Biochemist: The target is Sterile alpha motif domain containing 13, with this sequence: AEVKEPCSLPMLSVDMENKENGSVGVKNSMENGRPPDPADWAVMDVVNYFRTVGFEEQASAFQEQEIDGKSLLLMTRNDVLTGLQLKLGPALKIYEYHVKPLQTKHLKNNSS

The starting minibinder is: SPAYEYALNYPFEEILRRIDETLERMARAPESEKRMYAVRAGMLLMNAKDNHPERLDDAIAYMERRAAELGIVDEELDAMIDVFKEIAEEIKNQ

Folding the sequences together gives this model.
Amino acid sequence: AEVKEPCSLPMLSVDMENKENGSVGVKNSMENGRPPDPADWAVMDVVNYFRTVGFEEQASAFQEQEIDGKSLLLMTRNDVLTGLQLKLGPALKIYEYHVKPLQTKHLKNNSS
Amino acid sequence: SPAYEYALNYPFEEILRRIDETLERMARAPESEKRMYAVRAGMLLMNAKDNHPERLDDAIAYMERRAAELGIVDEELDAMIDVFKEIAEEIKNQ
Repeated sequence: AEVKEPCSLPMLSVDMENKENGSVGVKNSMENGRPPDPADWAVMDVVNYFRTVGFEEQASAFQEQEIDGKSLLLMTRNDVLTGLQLKLGPALKIYEYHVKPLQTKHLKNNSS
Repeated sequence: SPAYEYALNYPFEEILRRIDETLERMARAPESEKRMYAVRAGMLLMNAKDNHPERLDDAIAYMERRAAELGIVDEELDAMIDVFKEIAEEIKNQ
């Protein structure tokens, strides 16, 4: 009887995908109603934040424009609406629900 | 803090007047410029949300009516209007 080798090992993709099952990133959205402080975020931290909060399709735009946390804190309304080459609906949600609250929280944390 | 935030606090009637101006220019603009006017329109609704939140529904309805009267059909403007409708509902549920 000929044993069909089940595709026991295209292990390349499975192993690589599973290696990132660290529980990182969840903390960026865990503060219910209280945004985290992005001041020291690298670009990929910014990207992962937006992936986590429901903007997976748009998150790569932050990588493409190399937006780190300091850049995120400096973006204007117009920068978000026009500078990321996103459709305006999602861009507006990103601004109102995430960028603005992150900036507001940072200013409050850094004022005496 | 940005110094121009003060300049964005318009009386409500000024927001409506600027909506008229923006949509009239949008209706006559070439297709390549319509996105810029959609952005300006969204900024005016954002000003209404920030400075006149109890009247945001009125500003949204005004924008919809004026866009229809001017024959504007623009997917991006419509998408932003829908987002502001969601925001207006959230404000009413506070």

Structural biologist: All the structures and outcomes here are model predictions, untested by experiment.

Biochemist: Is the mutant with D50→P and F84→M a poorer binder than the starting design?

Structural biologist: Yes, it is predicted to be far poorer. Originally, the binder's D50 in helix 3 forms salt bridges with target R77 and K100, while its F84 in helix 5 rests against target L92. The mutant cannot be placed reliably. Proline removes the charge and may distort the helix, but either mutation could be responsible.

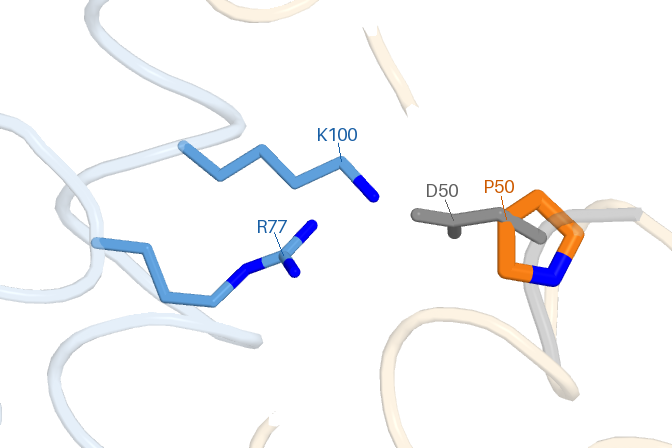
D50→P is shown near target R77 and K100, with the old side chain gray, the new one orange and target residues blue. Here and below, any dashes link polar atoms that lie close in one sampled model; a bond that most other predictions lack is treated as absent in the text.

Biochemist: Is E76→D an improvement or a regression?

Structural biologist: A large predicted regression. E76, in binder helix 5, lies against target K87 and L88 and hydrogen-bonds to the L88 backbone. With aspartate, no dependable binding mode emerges. It keeps the charge but may be too short to reach.

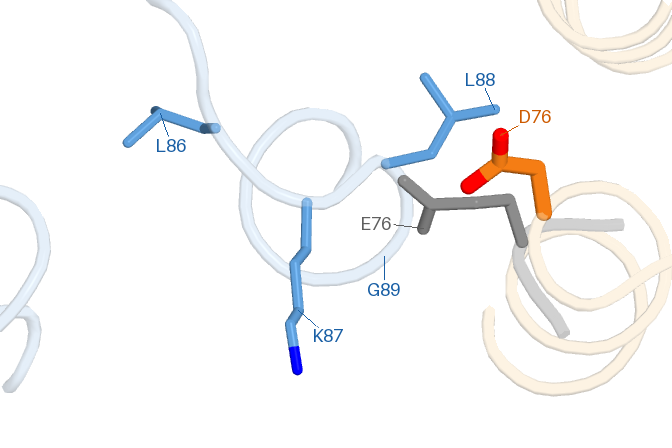
E76→D is shown with target L86, K87, L88 and G89.

Biochemist: Does M43→N with R65→K count as a gain of binding?

Structural biologist: No, predicted binding falls sharply. The binder's M43, in helix 3, nestles against target R77, N78 and L81, whereas its R65, in helix 4, has no consistent contact. The mutant's placement is uncertain. Position 43 is the likelier cause, though this pair cannot establish that.

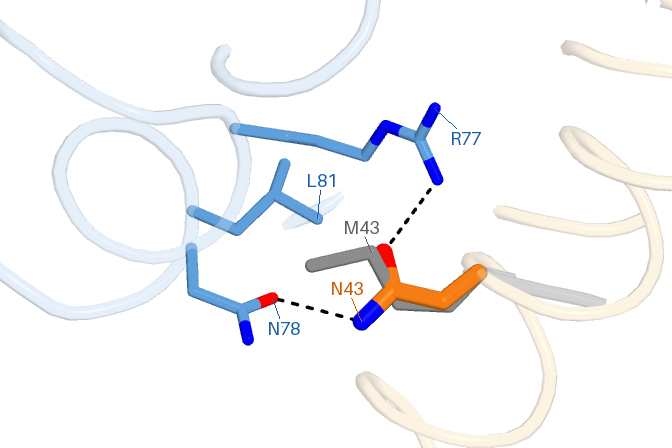
M43→N is shown with target R77, N78 and L81.

Biochemist: Does M43→N alone weaken or strengthen the grip?

Structural biologist: It greatly weakens the modelled grip, so it is damaging even without R65→K. Asparagine loses target L81 and only grazes R77 and N78. Binder V39 picks up L81, but that apparently cannot replace a long, nonpolar side chain.

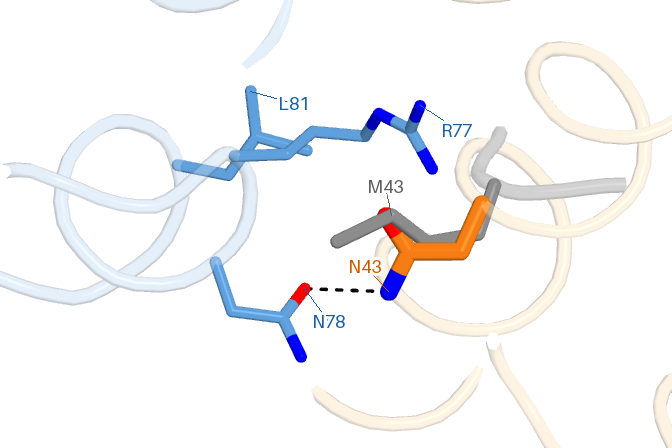
M43→N alone is shown beside target R77, N78 and L81.

Biochemist: Is the E76→R mutant a poorer binder than the parent sequence?

Structural biologist: Yes, far poorer in the prediction, with no credible bound arrangement. Arginine cannot accept a backbone hydrogen bond as glutamate can, and its positive charge may repel target K87.

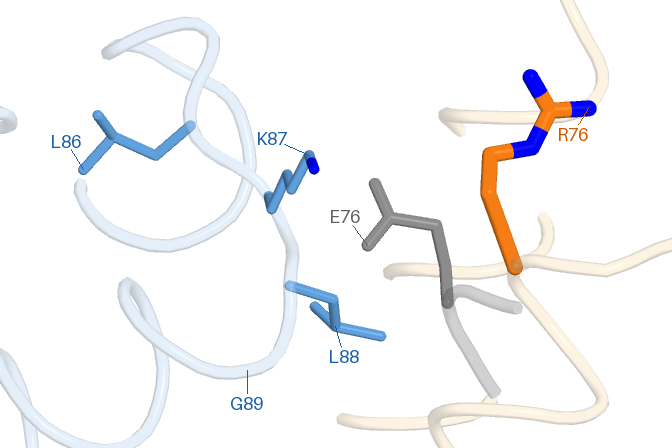
E76→R is shown with target L86, K87, L88 and G89.

Biochemist: Is V39→S a step forward or back?

Structural biologist: A step back for predicted binding. V39, in binder helix 3, touches target T82 and L88, while serine keeps only L88. A small, polar side chain probably covers this patch less well than branched, nonpolar valine.

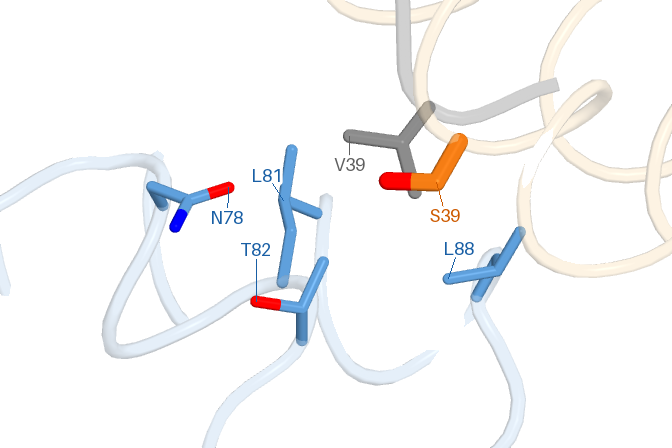
V39→S is shown with target N78, L81, T82 and L88.

Biochemist: Does M46→N gain binding?

Structural biologist: No, it is expected to lose a great deal. M46, in binder helix 3, lies across target R77, Y95 and E96, and the mutant has no trustworthy position on the target. Asparagine is probably too short and polar to fill that space.

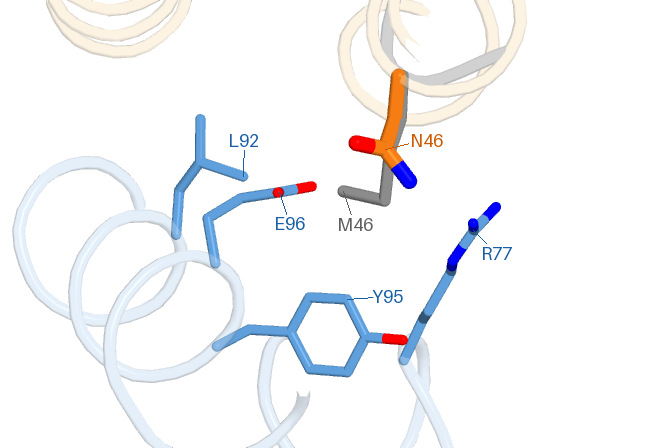
M46→N, laid onto the earlier design's pose, is shown with target R77, L92, Y95 and E96.

Biochemist: Does E21→K loosen or tighten the grip?

Structural biologist: It loosens the predicted grip, so the starting design remains the parent sequence. Neither side chain at this site in binder helix 2 touches the target consistently, so the contacts don't explain the loss.

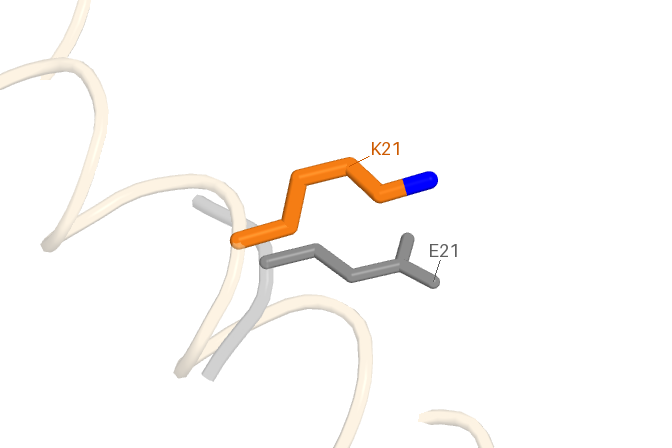
E21→K is shown with no target residue close enough to draw.

Biochemist: Does F84→Y make a poorer binder?

Structural biologist: No, it is predicted to bind better and becomes the parent sequence. Tyrosine keeps the ring's contact with target L92 and adds packing and a hydrogen bond to target E96, plausibly the source of the gain. The binder also shifts, separating its R35 from target L88 and its V83 from target L92.

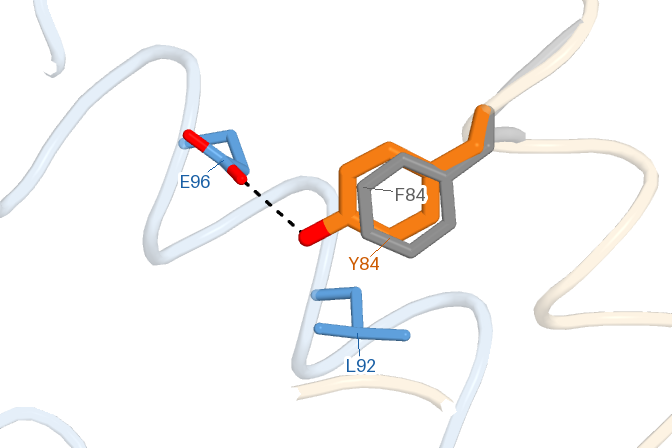
F84→Y is shown with target L92 and E96, with the old binder laid onto the new pose.

Biochemist: Is E76→M an improvement or a regression on that parent sequence?

Structural biologist: A severe computed regression, leaving the complex ill defined. Methionine has the length to lie against target L88 but lacks the carboxylate for the backbone hydrogen bond. Taken with aspartate and arginine, this suggests that both reach and chemistry matter.

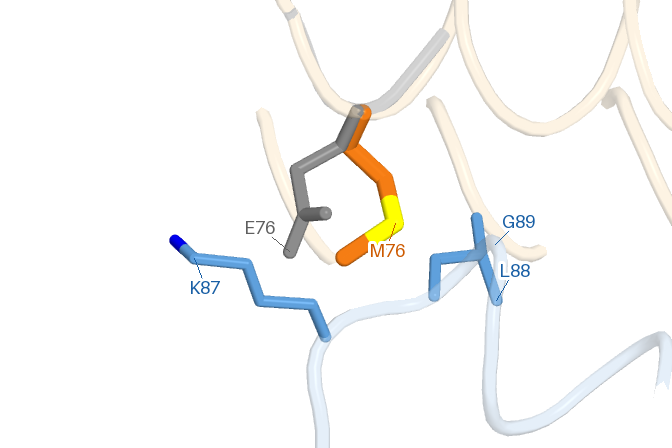
E76→M, laid onto the earlier design's pose, is shown with target K87, L88 and G89.

Biochemist: Should D50→N be considered a gain-of-binding mutation?

Structural biologist: No, predicted binding drops steeply, and the mutant finds no convincing placement. In this parent sequence D50 only brushes target N21 and K100, so direct contacts hardly explain the drop. Its negative charge may matter near the target's positive R77 and K100.

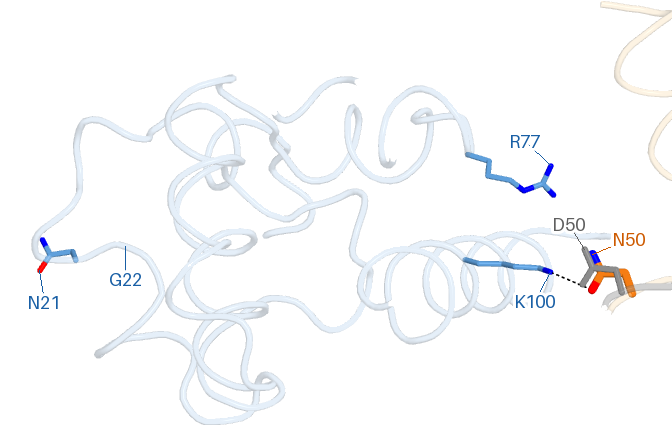
D50→N is shown with target N21, G22, R77 and K100.

Biochemist: Does Q94→D weaken or strengthen the grip?

Structural biologist: Neither, the modelled grip is essentially unchanged, and the parent sequence stays. Q94, in the binder's terminal loop, merely skims target V24. Aspartate makes no lasting contact and the binder shifts, but there was apparently little to lose.

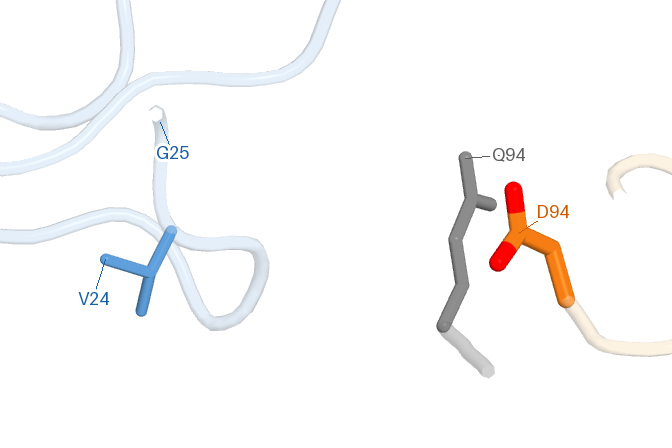
Q94→D is shown with target V24 and G25.

Biochemist: Is the M80→Q mutant a poorer binder?

Structural biologist: Yes, much poorer by prediction. M80, in binder helix 5, sits against target L88 and L92. Glutamine keeps L88, loses L92 and hydrogen-bonds to target R77. As the binder moves, its Y84 also bonds to R77 and its V83 regains L92, but its R35, V39 and M43 lose contacts with target L86, L88 and N78, respectively. A polar amide seems ill suited between these leucines, despite the added hydrogen bonds.

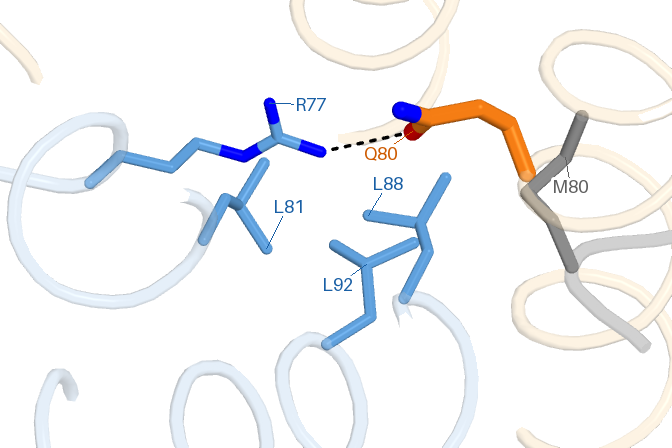
M80→Q is shown with target R77, L81, L88 and L92.

Biochemist: Is L8→V with K92→R an improvement or a regression?

Structural biologist: A predicted improvement, and both enter the parent sequence. Binder position 8 lies in a loop and position 92 in helix 5, and neither holds a target contact before or after. The binder repositions, but the contacts don't explain the gain, and neither mutation can be credited alone.

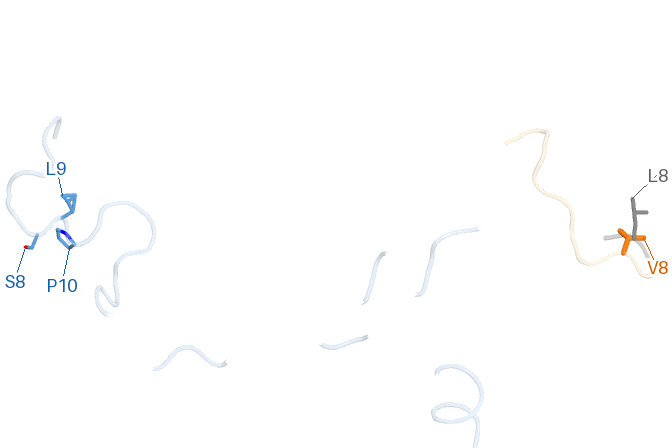
Binder mutation L8→V is shown with target S8, L9 and P10.

Biochemist: Does K49→H with I87→W gain binding?

Structural biologist: No, it loses heavily in the prediction, and its placement is unresolved. The binder's K49, in helix 3, forms a salt bridge with target E96, though it also sits near the like-charged K100. Its I87, in helix 5, touches target E96 and Y97. Histidine may forfeit the bridge, tryptophan may crowd the surface, or both.

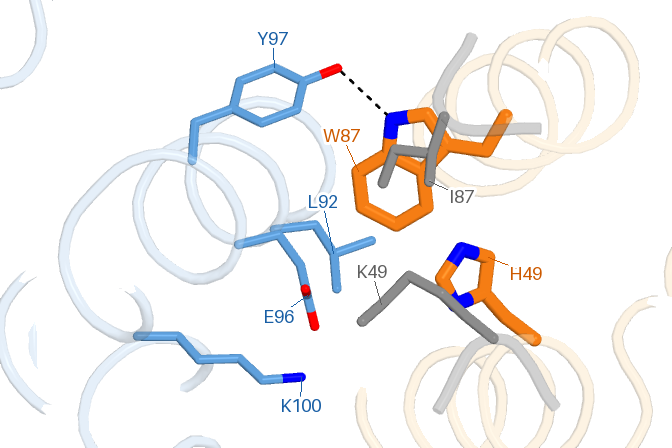
I87→W and K49→H are shown with target L92, E96, Y97 and K100.

Biochemist: Does M80→A weaken or strengthen the grip?

Structural biologist: It strengthens the predicted grip and joins the parent sequence. Alanine keeps target L88 and gives up target L92, which binder V83 now contacts, while binder M43 loses target N78. A small, helix-friendly side chain may let the surfaces settle together without introducing glutamine's polarity.

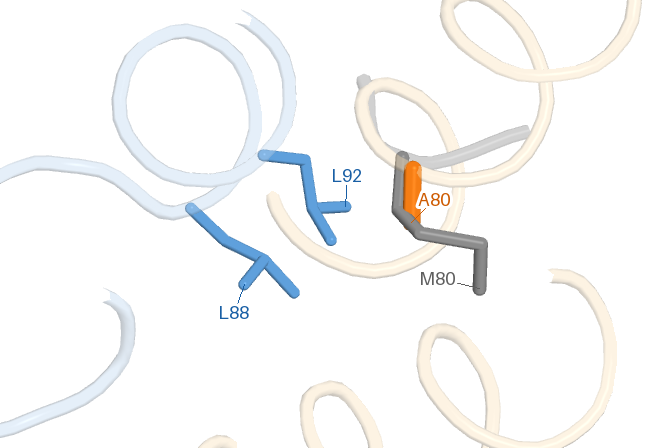
M80→A is shown with target L88 and L92, with the old binder laid onto the new pose.

Biochemist: Does R35→W with Q94→I make a poorer binder?

Structural biologist: No, it is predicted to be about equivalent, and neither mutation is kept. R35, in binder helix 3, hydrogen-bonds to the backbone of target L81 and L86, whereas tryptophan leans on target T82. The binder shifts, its E76 loses target K87, and its position 94 has no regular contact either way. The new packing may offset the lost bonds.

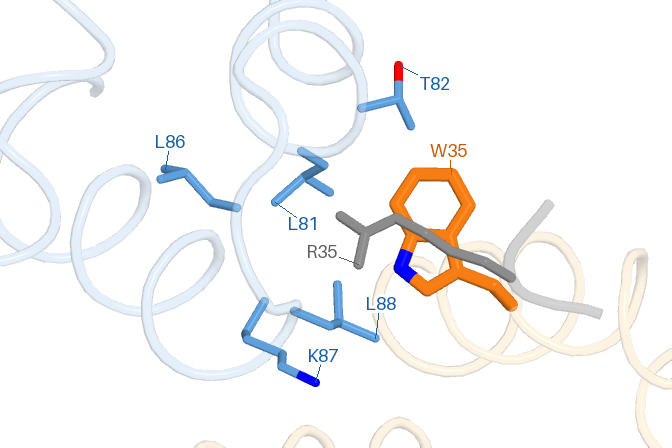
R35→W is shown with target L81, T82, L86, K87 and L88.

Biochemist: Which design ranks best overall?

Structural biologist: The one carrying L8→V, M80→A, F84→Y and K92→R, which is predicted to bind far better than the start, with a confidently modelled interface: SPAYEYAVNYPFEEILRRIDETLERMARAPESEKRMYAVRAGMLLMNAKDNHPERLDDAIAYMERRAAELGIVDEELDAAIDVYKEIAEEIRNQ

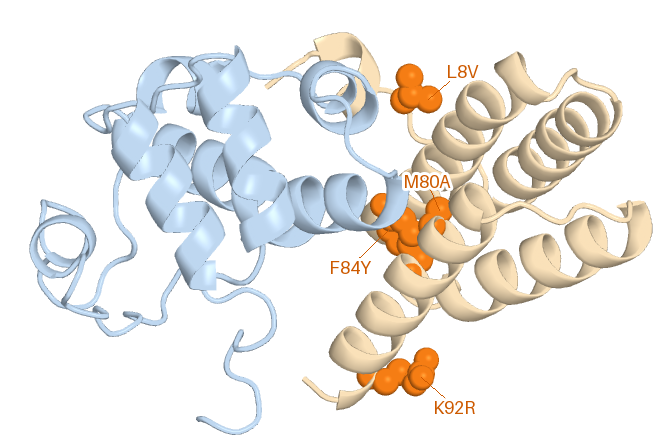
The final complex is shown with the target pale blue, the binder pale orange and side chains that differ from the start as orange spheres.

Biochemist: What does this target want from a binder?

Structural biologist: The predictions favor a nonpolar patch on binder helices 3 and 5, covering target L81, L88 and L92 and their neighbors. That means valine at 39, long methionines at 43 and 46, and a small alanine at 80 near V83. At 84 they favor tyrosine, which both packs and hydrogen-bonds to target E96.

Around that patch, they favor glutamate at binder position 76 to reach the target's L88 backbone, and aspartate at 50 facing target K100. Binder K49 and I87 meet target E96, but change only as a pair here. Binder E86 and E90 engage target K93 and Y97, though, like V83, they are never varied. Binder R35 appears more replaceable.

The predictions argue against polar substitutes at 39, 43, 46 and 80, against removing the charge at 50, and against shortening, neutralizing or reversing the acidic side chain at 76.